Side-chain substitutions in a nanobody against a thyroglobulin type-1 domain protein

The target, a thyroglobulin type-1 domain-containing protein from Pseudomonadota: MKNLVLGMLLMPCLLWASDPQLSEQFITESIIQESIANYPRKCPCPYNLASNGAKCGRRSAYTRQNGYAPLCYSKDVTPAMIQGWKKRHLTNKPIQ

The starting nanobody: EVQLVESGGGLVQPGGSLRLSCAASGRTFGLYAMAWFRQAPGQEREFVAGIVGPTDRTLYADSVRGRFTNSRDNSKNTLYLQMNSLRAEDTAVYYCAAVSDPNRYRINNPNVYDYWGQGTLVTVSS

Predicted structure:
Amino acid sequence: MKNLVLGMLLMPCLLWASDPQLSEQFITESIIQESIANYPRKCPCPYNLASNGAKCGRRSAYTRQNGYAPLCYSKDVTPAMIQGWKKRHLTNKPIQ
Amino acid sequence: EVQLVESGGGLVQPGGSLRLSCAASGRTFGLYAMAWFRQAPGQEREFVAGIVGPTDRTLYADSVRGRFTNSRDNSKNTLYLQMNSLRAEDTAVYYCAAVSDPNRYRINNPNVYDYWGQGTLVTVSS
Repeated sequence: MKNLVLGMLLMPCLLWASDPQLSEQFITESIIQESIANYPRKCPCPYNLASNGAKCGRRSAYTRQNGYAPLCYSKDVTPAMIQGWKKRHLTNKPIQ
Repeated sequence: EVQLVESGGGLVQPGGSLRLSCAASGRTFGLYAMAWFRQAPGQEREFVAGIVGPTDRTLYADSVRGRFTNSRDNSKNTLYLQMNSLRAEDTAVYYCAAVSDPNRYRINNPNVYDYWGQGTLVTVSS
């Protein structure tokens, strides 16, 4: 729905497909944050902070490439990933 | 629906080189990652090298880093493993593996992979 609304009815929930809040950039950032959150230690990505407060940099899993491949940048995200995210988050919602 | 066929194994002396190939066929369009694993007798299947995502990021086990190079043909249906400076400990059956699920980041875990070839034997012996 579109303009959800108020009360219990609505927030401006995500409008389907045409909503700027559902932009591919938003989805891409969400996918990257899910990958970061699923990494079991500190330092999945170069820009994350290590325990001593310094940027992880070359010590990150992303840079070391020793068997883990976390997603850190938009270039790591494929159209198939975006499509999969939409299926997990948008299926079965009423649209019109 | 994806078939993987490895080739290029054989007998080689220590210090020698081999190039393995993995030809992928079928519905390869959606593959996210491909990798090489190896298994020596009495050992668990061990990650060797992977290639991931749209930018072809390469990953290596520490035991092969600097000696092995993973690459993919521009036609994108064939994965290669160039193995240099081979040692007796590299003797194993080498398997090609692939997966289409883009949410899998543990590329060194064999349980992540949906498709496997039948393997090619590499023997490093004097």

The site centres on a target loop that includes Gln65, Gly67, Tyr68, Ala69, Pro70 and Leu71. Glu34, Ser35, Asn38 and Tyr39 border it, as do Tyr62 and the stretch from Lys75 to Gln83. The nanobody reaches this surface mainly through CDR2 and CDR3. Residues are numbered sequentially along each chain, not by an antibody scheme.

All structures and effects here come from comparing computed models, and none is measured. Each variant is judged against the working design, the best so far, which at first is the starting nanobody.

1. Val52→Ile with Leu59→Ala, both in CDR2, is predicted to be harmful. In the working design, Val52 touches target Ala69, and Leu59 lies across target Gln65, Gly67, Tyr68 and Ala69. The variant cannot be placed reliably on the target. Alanine offers less nonpolar surface and isoleucine needs more room, so either could be responsible.

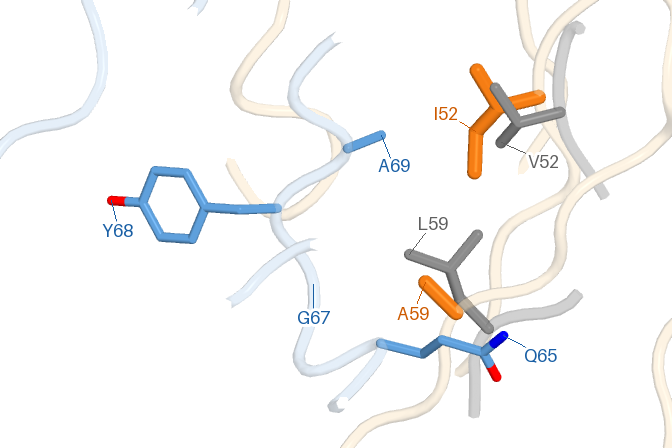
Leu59→Ala and Val52→Ile beside target Gln65, Gly67, Tyr68 and Ala69, with old side chains gray, new ones orange and target residues blue. Only one of the repeated predictions is pictured each time, with dashes for its possible hydrogen bonds; the text goes by what most predictions agree on, which may be fewer bonds.

2. With Val52→Ile alone, the modelled interaction gets weaker. Valine rests against target Ala69, and adding a single carbon leaves the position of the nanobody uncertain. The space here may be tight. This substitution could account for the previous result, so the effect of Leu59→Ala remains unknown.

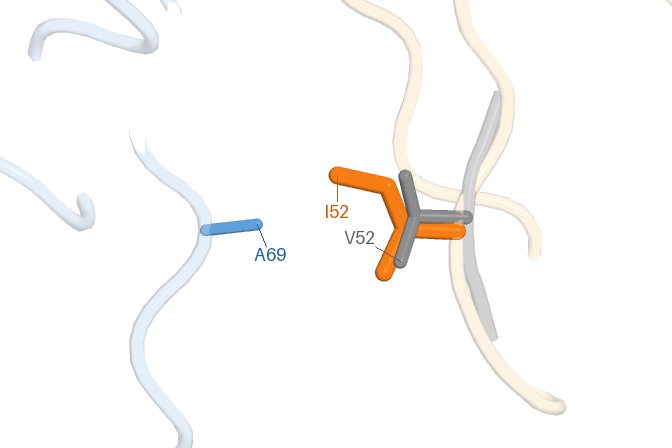
Val52→Ile next to target Ala69.

3. Pro54→Met in CDR2 with Ile107→Asn in CDR3 makes binding less likely, by the model. Pro54 sits against target Asp76 and Thr78, while Ile107 forms a backbone hydrogen bond with target Gly67. No dependable arrangement emerges for the variant. Losing the rigid proline ring or the branched isoleucine could loosen a loop, but the effects cannot be separated.

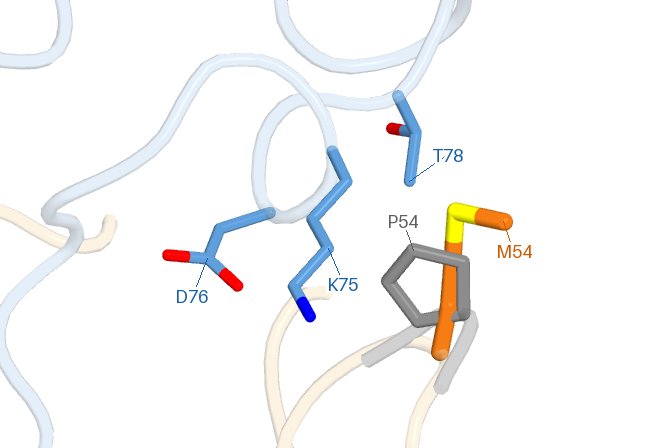
Pro54→Met near target Lys75, Asp76 and Thr78.

4. Thr55→Lys, Thr58→His and Asn108→Thr together are predicted to diminish binding. In CDR2, Thr55 contacts target Lys75 and Thr58 only grazes target Gln65. In CDR3, Asn108 lies against target Gly67 and bonds to it backbone to backbone. The variant's placement is doubtful. A lysine facing a lysine suggests charge repulsion, though any of the substitutions may contribute.

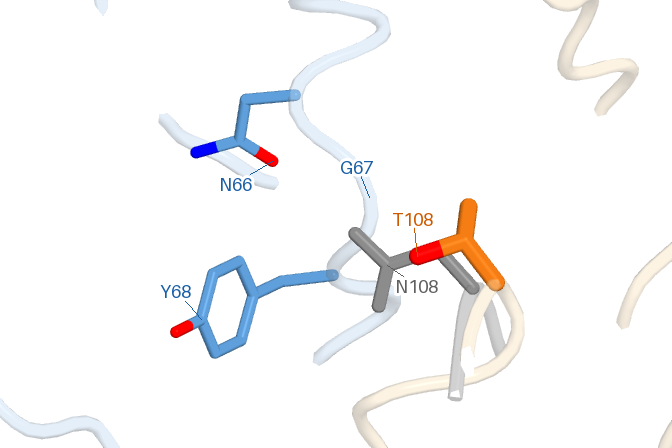
Asn108→Thr beside target Asn66, Gly67 and Tyr68.

5. Asn108→Lys by itself is predicted to be harmful. Lysine has the backbone groups with which asparagine bonds to target Gly67, yet the model no longer settles on a trustworthy complex. Asparagine may suit the local loop shape or the close approach to glycine, which would also fit the result with threonine.

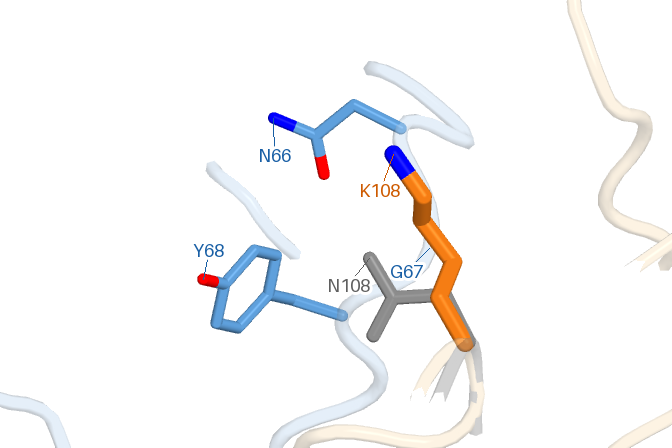
Asn108→Lys beside target Asn66, Gly67 and Tyr68.

6. Combining Thr58→Ala, Tyr105→Asn and Ile107→Ala weakens the modelled interaction. Thr58 is marginal to the interface, whereas Tyr105 and Ile107 in CDR3 pair with the backbone of target Ala69 and Gly67, respectively. The variant has no reliable binding geometry. Shrinking both CDR3 side chains may remove support for that pairing, although no single substitution can be blamed.

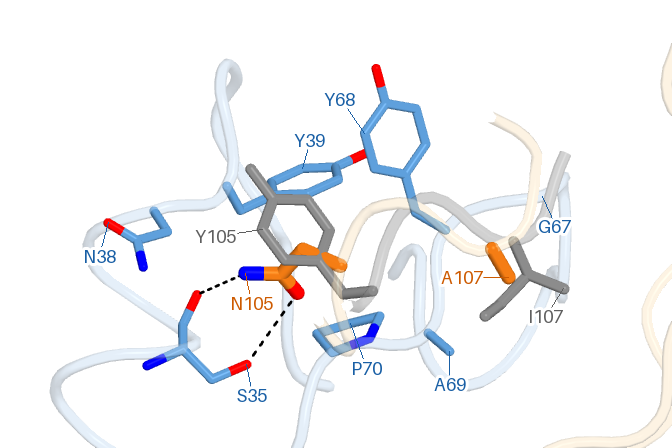
Tyr105→Asn and Ile107→Ala among target Ser35, Asn38, Tyr39 and Gly67 to Pro70.

7. The CDR3 variant Arg106→Gly is less likely to bind, by the model. Arginine lies against target Tyr68, and without it the fit becomes uncertain. Glycine has no side chain to cover the ring, and its flexibility may unsettle the neighbours that pair with the target backbone. The starting nanobody is still the working design.

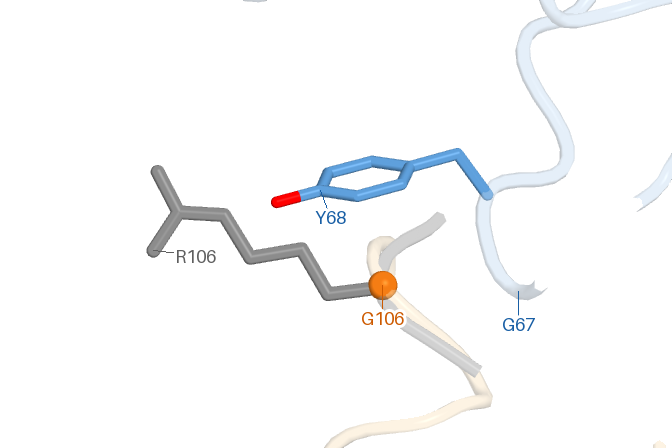
Arg106→Gly near target Gly67 and Tyr68, with the variant overlaid on the earlier design's pose.

8. Thr55→Val with Arg106→Gln is predicted to boost binding greatly. Valine keeps threonine's contact with target Lys75. Glutamine lies against target Tyr68 as arginine does, and adds a hydrogen bond to it. Elsewhere, nanobody Tyr32 gains contact with target Leu71, and framework Arg65 and the backbone of Tyr60 gain hydrogen bonds to target Gln65. A shorter, neutral side chain at 106 may let the nanobody seat better, but neither substitution is tested alone. Both enter the working design.

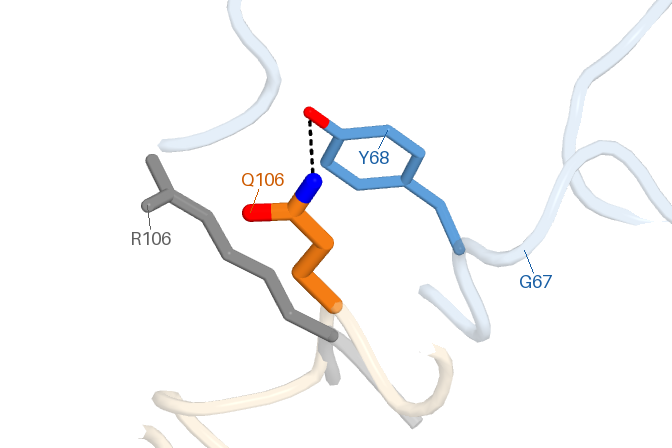
Arg106→Gln beside target Gly67 and Tyr68.

9. With Tyr105→Leu, the modelled interaction gets much stronger. In the working design, tyrosine contacts target Ser35, Asn38, Tyr39, Tyr68, Ala69 and Pro70, and hydrogen-bonds to the backbone of Ser35 and Tyr39. Leucine gives up those bonds and the side-chain contacts with Tyr68 and Ala69, but keeps the backbone pairing with Ala69. Nanobody Asn103 gains a hydrogen bond to target Glu34, while Gln106 loses its bond to Tyr68. A compact aliphatic group apparently suits this pocket better than a ring that makes more contacts. Leu105 is carried forward.

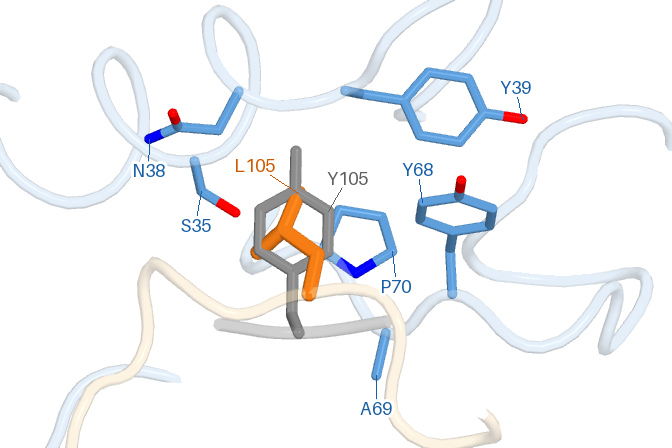
Tyr105→Leu among target Ser35, Asn38, Tyr39, Tyr68, Ala69 and Pro70.

10. Val52→Ile with Leu105→Phe is predicted to be very harmful. Isoleucine still touches target Ala69. Phenylalanine keeps leucine's contacts and adds target Tyr68 and Ala69, nanobody Asn103 presses against target Glu34, and Gln106 again bonds to Tyr68. These contacts do not explain the loss. Excess bulk is plausible at either position, given the earlier results for Ile52 and Tyr105.

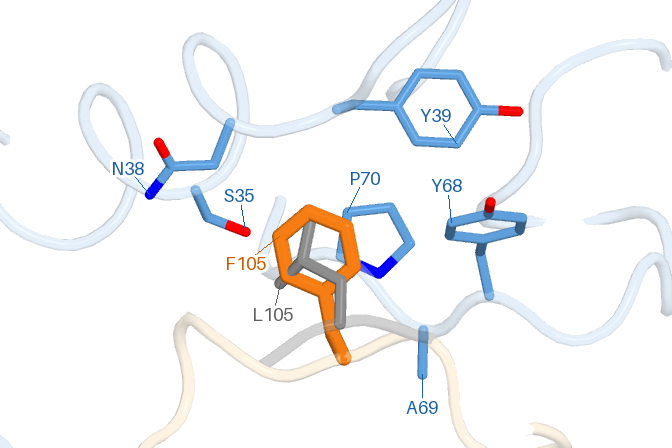
Leu105→Phe among target Ser35, Asn38, Tyr39, Tyr68, Ala69 and Pro70.

11. Pro54→Gln with Ile107→Arg leaves the nanobody far less likely to bind, by the model. Pro54 meets target Asp76 and Thr78, and Ile107 now touches target Ala69 as well as pairing with Gly67. With long, flexible polar residues in their place, no convincing complex forms in the model. As in variant 3, the positions change together, so either may be the sensitive one.

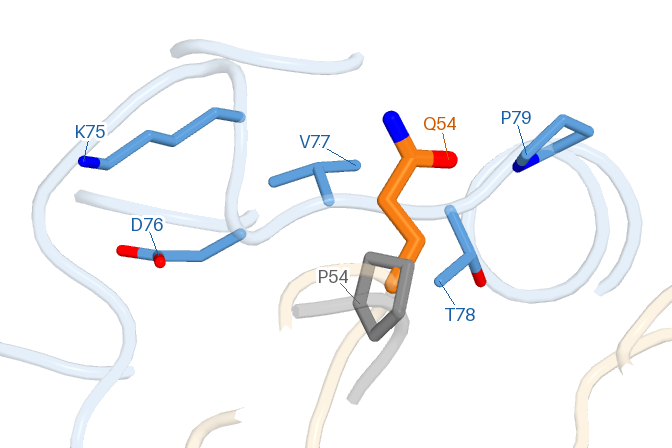
Pro54→Gln near target Lys75 to Pro79.

12. Pro102→Phe in CDR3 is predicted to be harmless, with no clear benefit. Proline touches target Met81, and the larger ring also reaches target Ile31 and Leu71. Meanwhile nanobody Leu105 loses contact with target Ser35. There seems to be room for a large nonpolar group, though its gain may be offset nearby. The working design keeps proline.

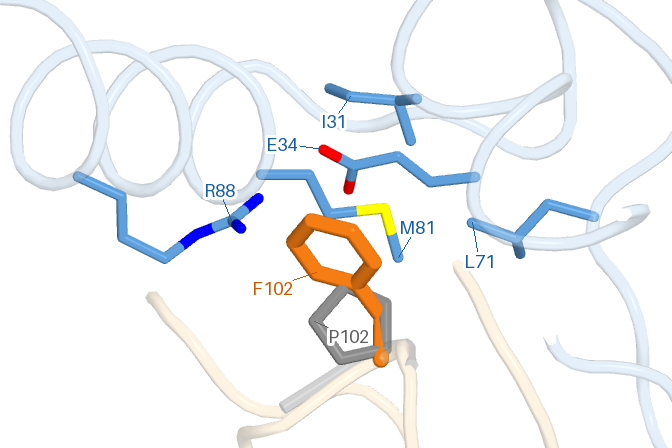
Pro102→Phe among target Ile31, Glu34, Leu71, Met81 and Arg88.

13. Tyr32→Ile, Arg57→Ile and Thr58→Leu together are predicted to diminish binding sharply. Tyr32 in CDR1 rests on target Leu71 and Met81 and hydrogen-bonds to the backbone of Ala69. Arg57 lies against target Tyr62 and bonds to the backbone of Ala69 and Pro70, while the backbone of Thr58 bonds to target Gln65. The variant cannot be positioned with confidence. Aliphatic side chains cannot donate hydrogen bonds and may leave target carbonyls unsatisfied, but the individual effects are unresolved.

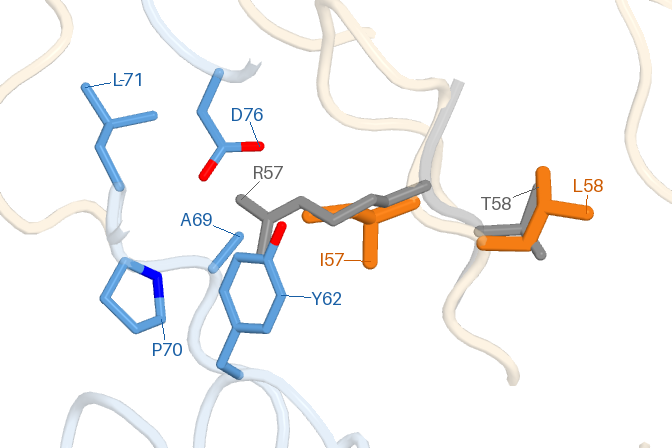
Arg57→Ile and Thr58→Leu with target Tyr62, Ala69, Pro70, Leu71 and Asp76, the variant overlaid on the earlier design's pose.

14. Gly30→Asn in CDR1 leaves the modelled interaction essentially unchanged. Both residues merely brush target Ala80, which suggests that this position is too peripheral for the substitution to matter. Glycine stays.

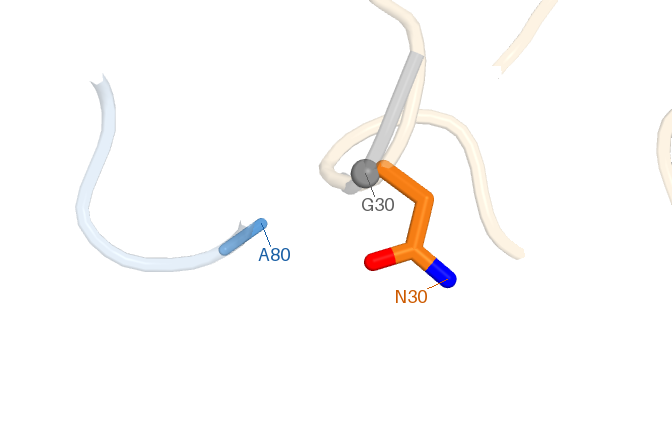
Gly30→Asn next to target Ala80.

15. The Arg57→Lys variant is about as likely to bind as the working design, by the model. Arginine leans on target Tyr62 and bonds to the backbone of Ala69 and Pro70, whereas lysine bonds to the backbone of Tyr62 instead. A long, positively charged donor seems able to serve with different carbonyl partners. Arginine is retained.

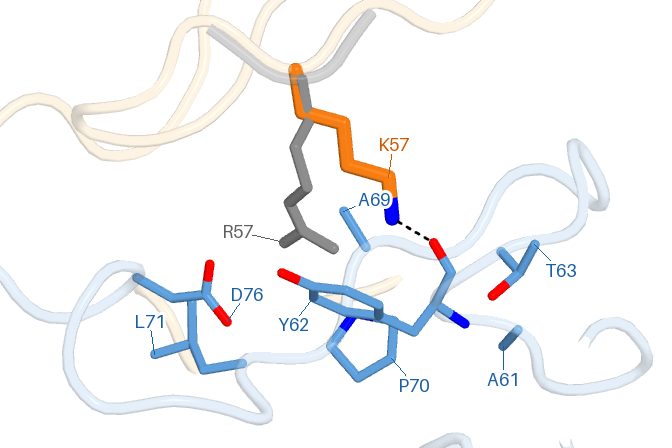
Arg57→Lys among target Ala61 to Thr63, Ala69 to Leu71, and Asp76.

16. With Thr58→Ser and Leu105→Tyr, the modelled interaction gets much weaker. Serine loses threonine's backbone hydrogen bond to target Gln65. Tyrosine recovers its bonds to the backbone of target Ser35 and Tyr39, and nanobody Gln106 bonds to target Tyr68 again. However, nanobody Asn103 loses its bond to target Glu34, and Ile107 its contact with target Ala69. This largely reverses variant 9, which points to the ring as a cause, though serine may add to the loss.

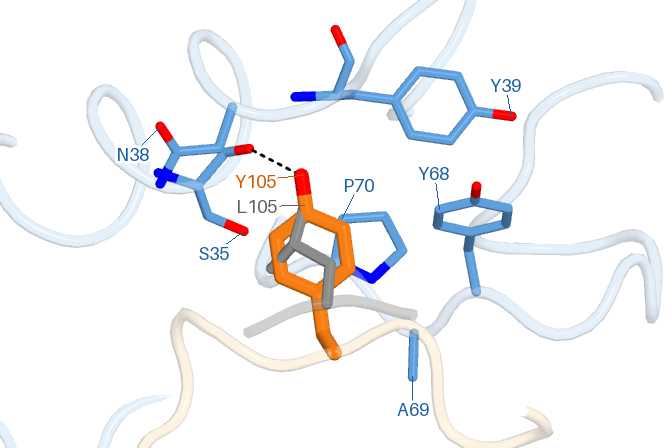
Leu105→Tyr among target Ser35, Asn38, Tyr39, Tyr68, Ala69 and Pro70.

17. Tyr32→Trp, Val55→Thr and Leu105→Ile together are predicted to be helpful. Tryptophan keeps the contacts with target Leu71 and Met81, and rests against Ala69 where tyrosine made a hydrogen bond. Threonine touches target Lys75 just as valine does. Isoleucine retains the backbone pairing and trades contact with target Ser35 for Tyr68 and Ala69, while the backbone of nanobody Asn103 gains a bond to target Asn38. Better nonpolar packing is a reasonable inference, but the credit cannot be divided. All three substitutions are kept.

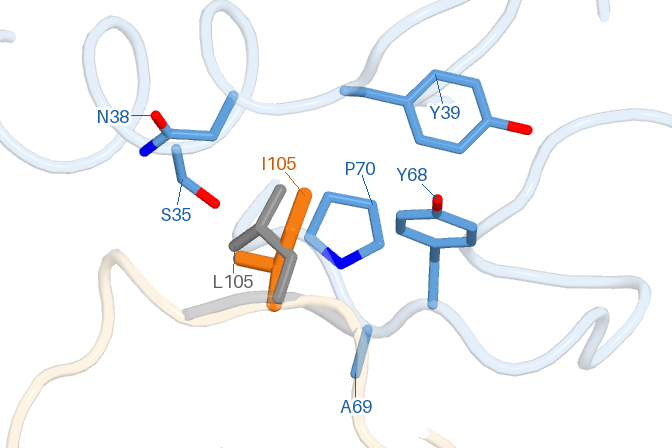
Leu105→Ile among target Ser35, Asn38, Tyr39, Tyr68, Ala69 and Pro70.

Variant 17 is the best design overall. It is much more likely to bind than the starting nanobody, by the model, and its interface is predicted with confidence. With position 55 back at threonine, the net substitutions are Tyr32→Trp, Tyr105→Ile and Arg106→Gln.

The final sequence: EVQLVESGGGLVQPGGSLRLSCAASGRTFGLWAMAWFRQAPGQEREFVAGIVGPTDRTLYADSVRGRFTNSRDNSKNTLYLQMNSLRAEDTAVYYCAAVSDPNRIQINNPNVYDYWGQGTLVTVSS

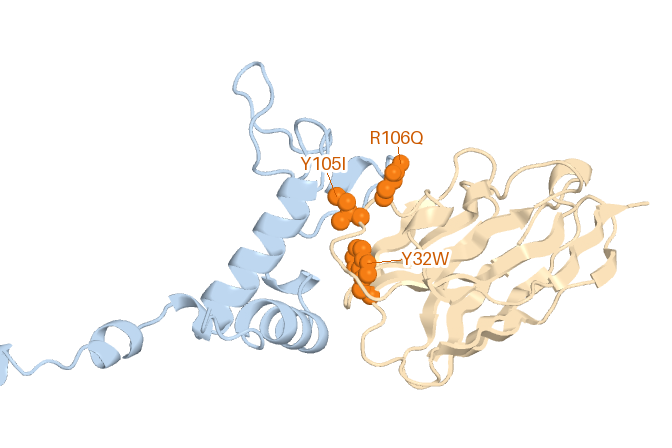
The whole final complex, with the target pale blue, the nanobody pale orange and side chains that differ from the start as orange spheres.

For this target, the predictions favor a binder whose residues 105, 107 and 108 pair with the backbone of target Ala69 and Gly67. Position 105 does best with leucine or isoleucine against target Asn38, Tyr39 and Pro70, with binder Asn103 free to bond to target Glu34. Glutamine at 106 covers target Tyr68 in the best designs, although its hydrogen bond appears dispensable. Asn108 is worth keeping. So, more tentatively, are Ile107, Pro54, Thr58 and Leu59, which are only ever replaced alongside other residues.

Around this core, the models favor an aromatic residue at 32 over target Leu71 and Met81, valine at 52 against target Ala69, and arginine or lysine at 57 within reach of target carbonyls. Position 55 accepts threonine or valine, and positions 30 and 102 show some latitude. The predictions argue against an aromatic ring at 105, isoleucine at 52, glycine at 106 and lysine at 108. At this site, extra contacts alone are a poor guide to predicted binding.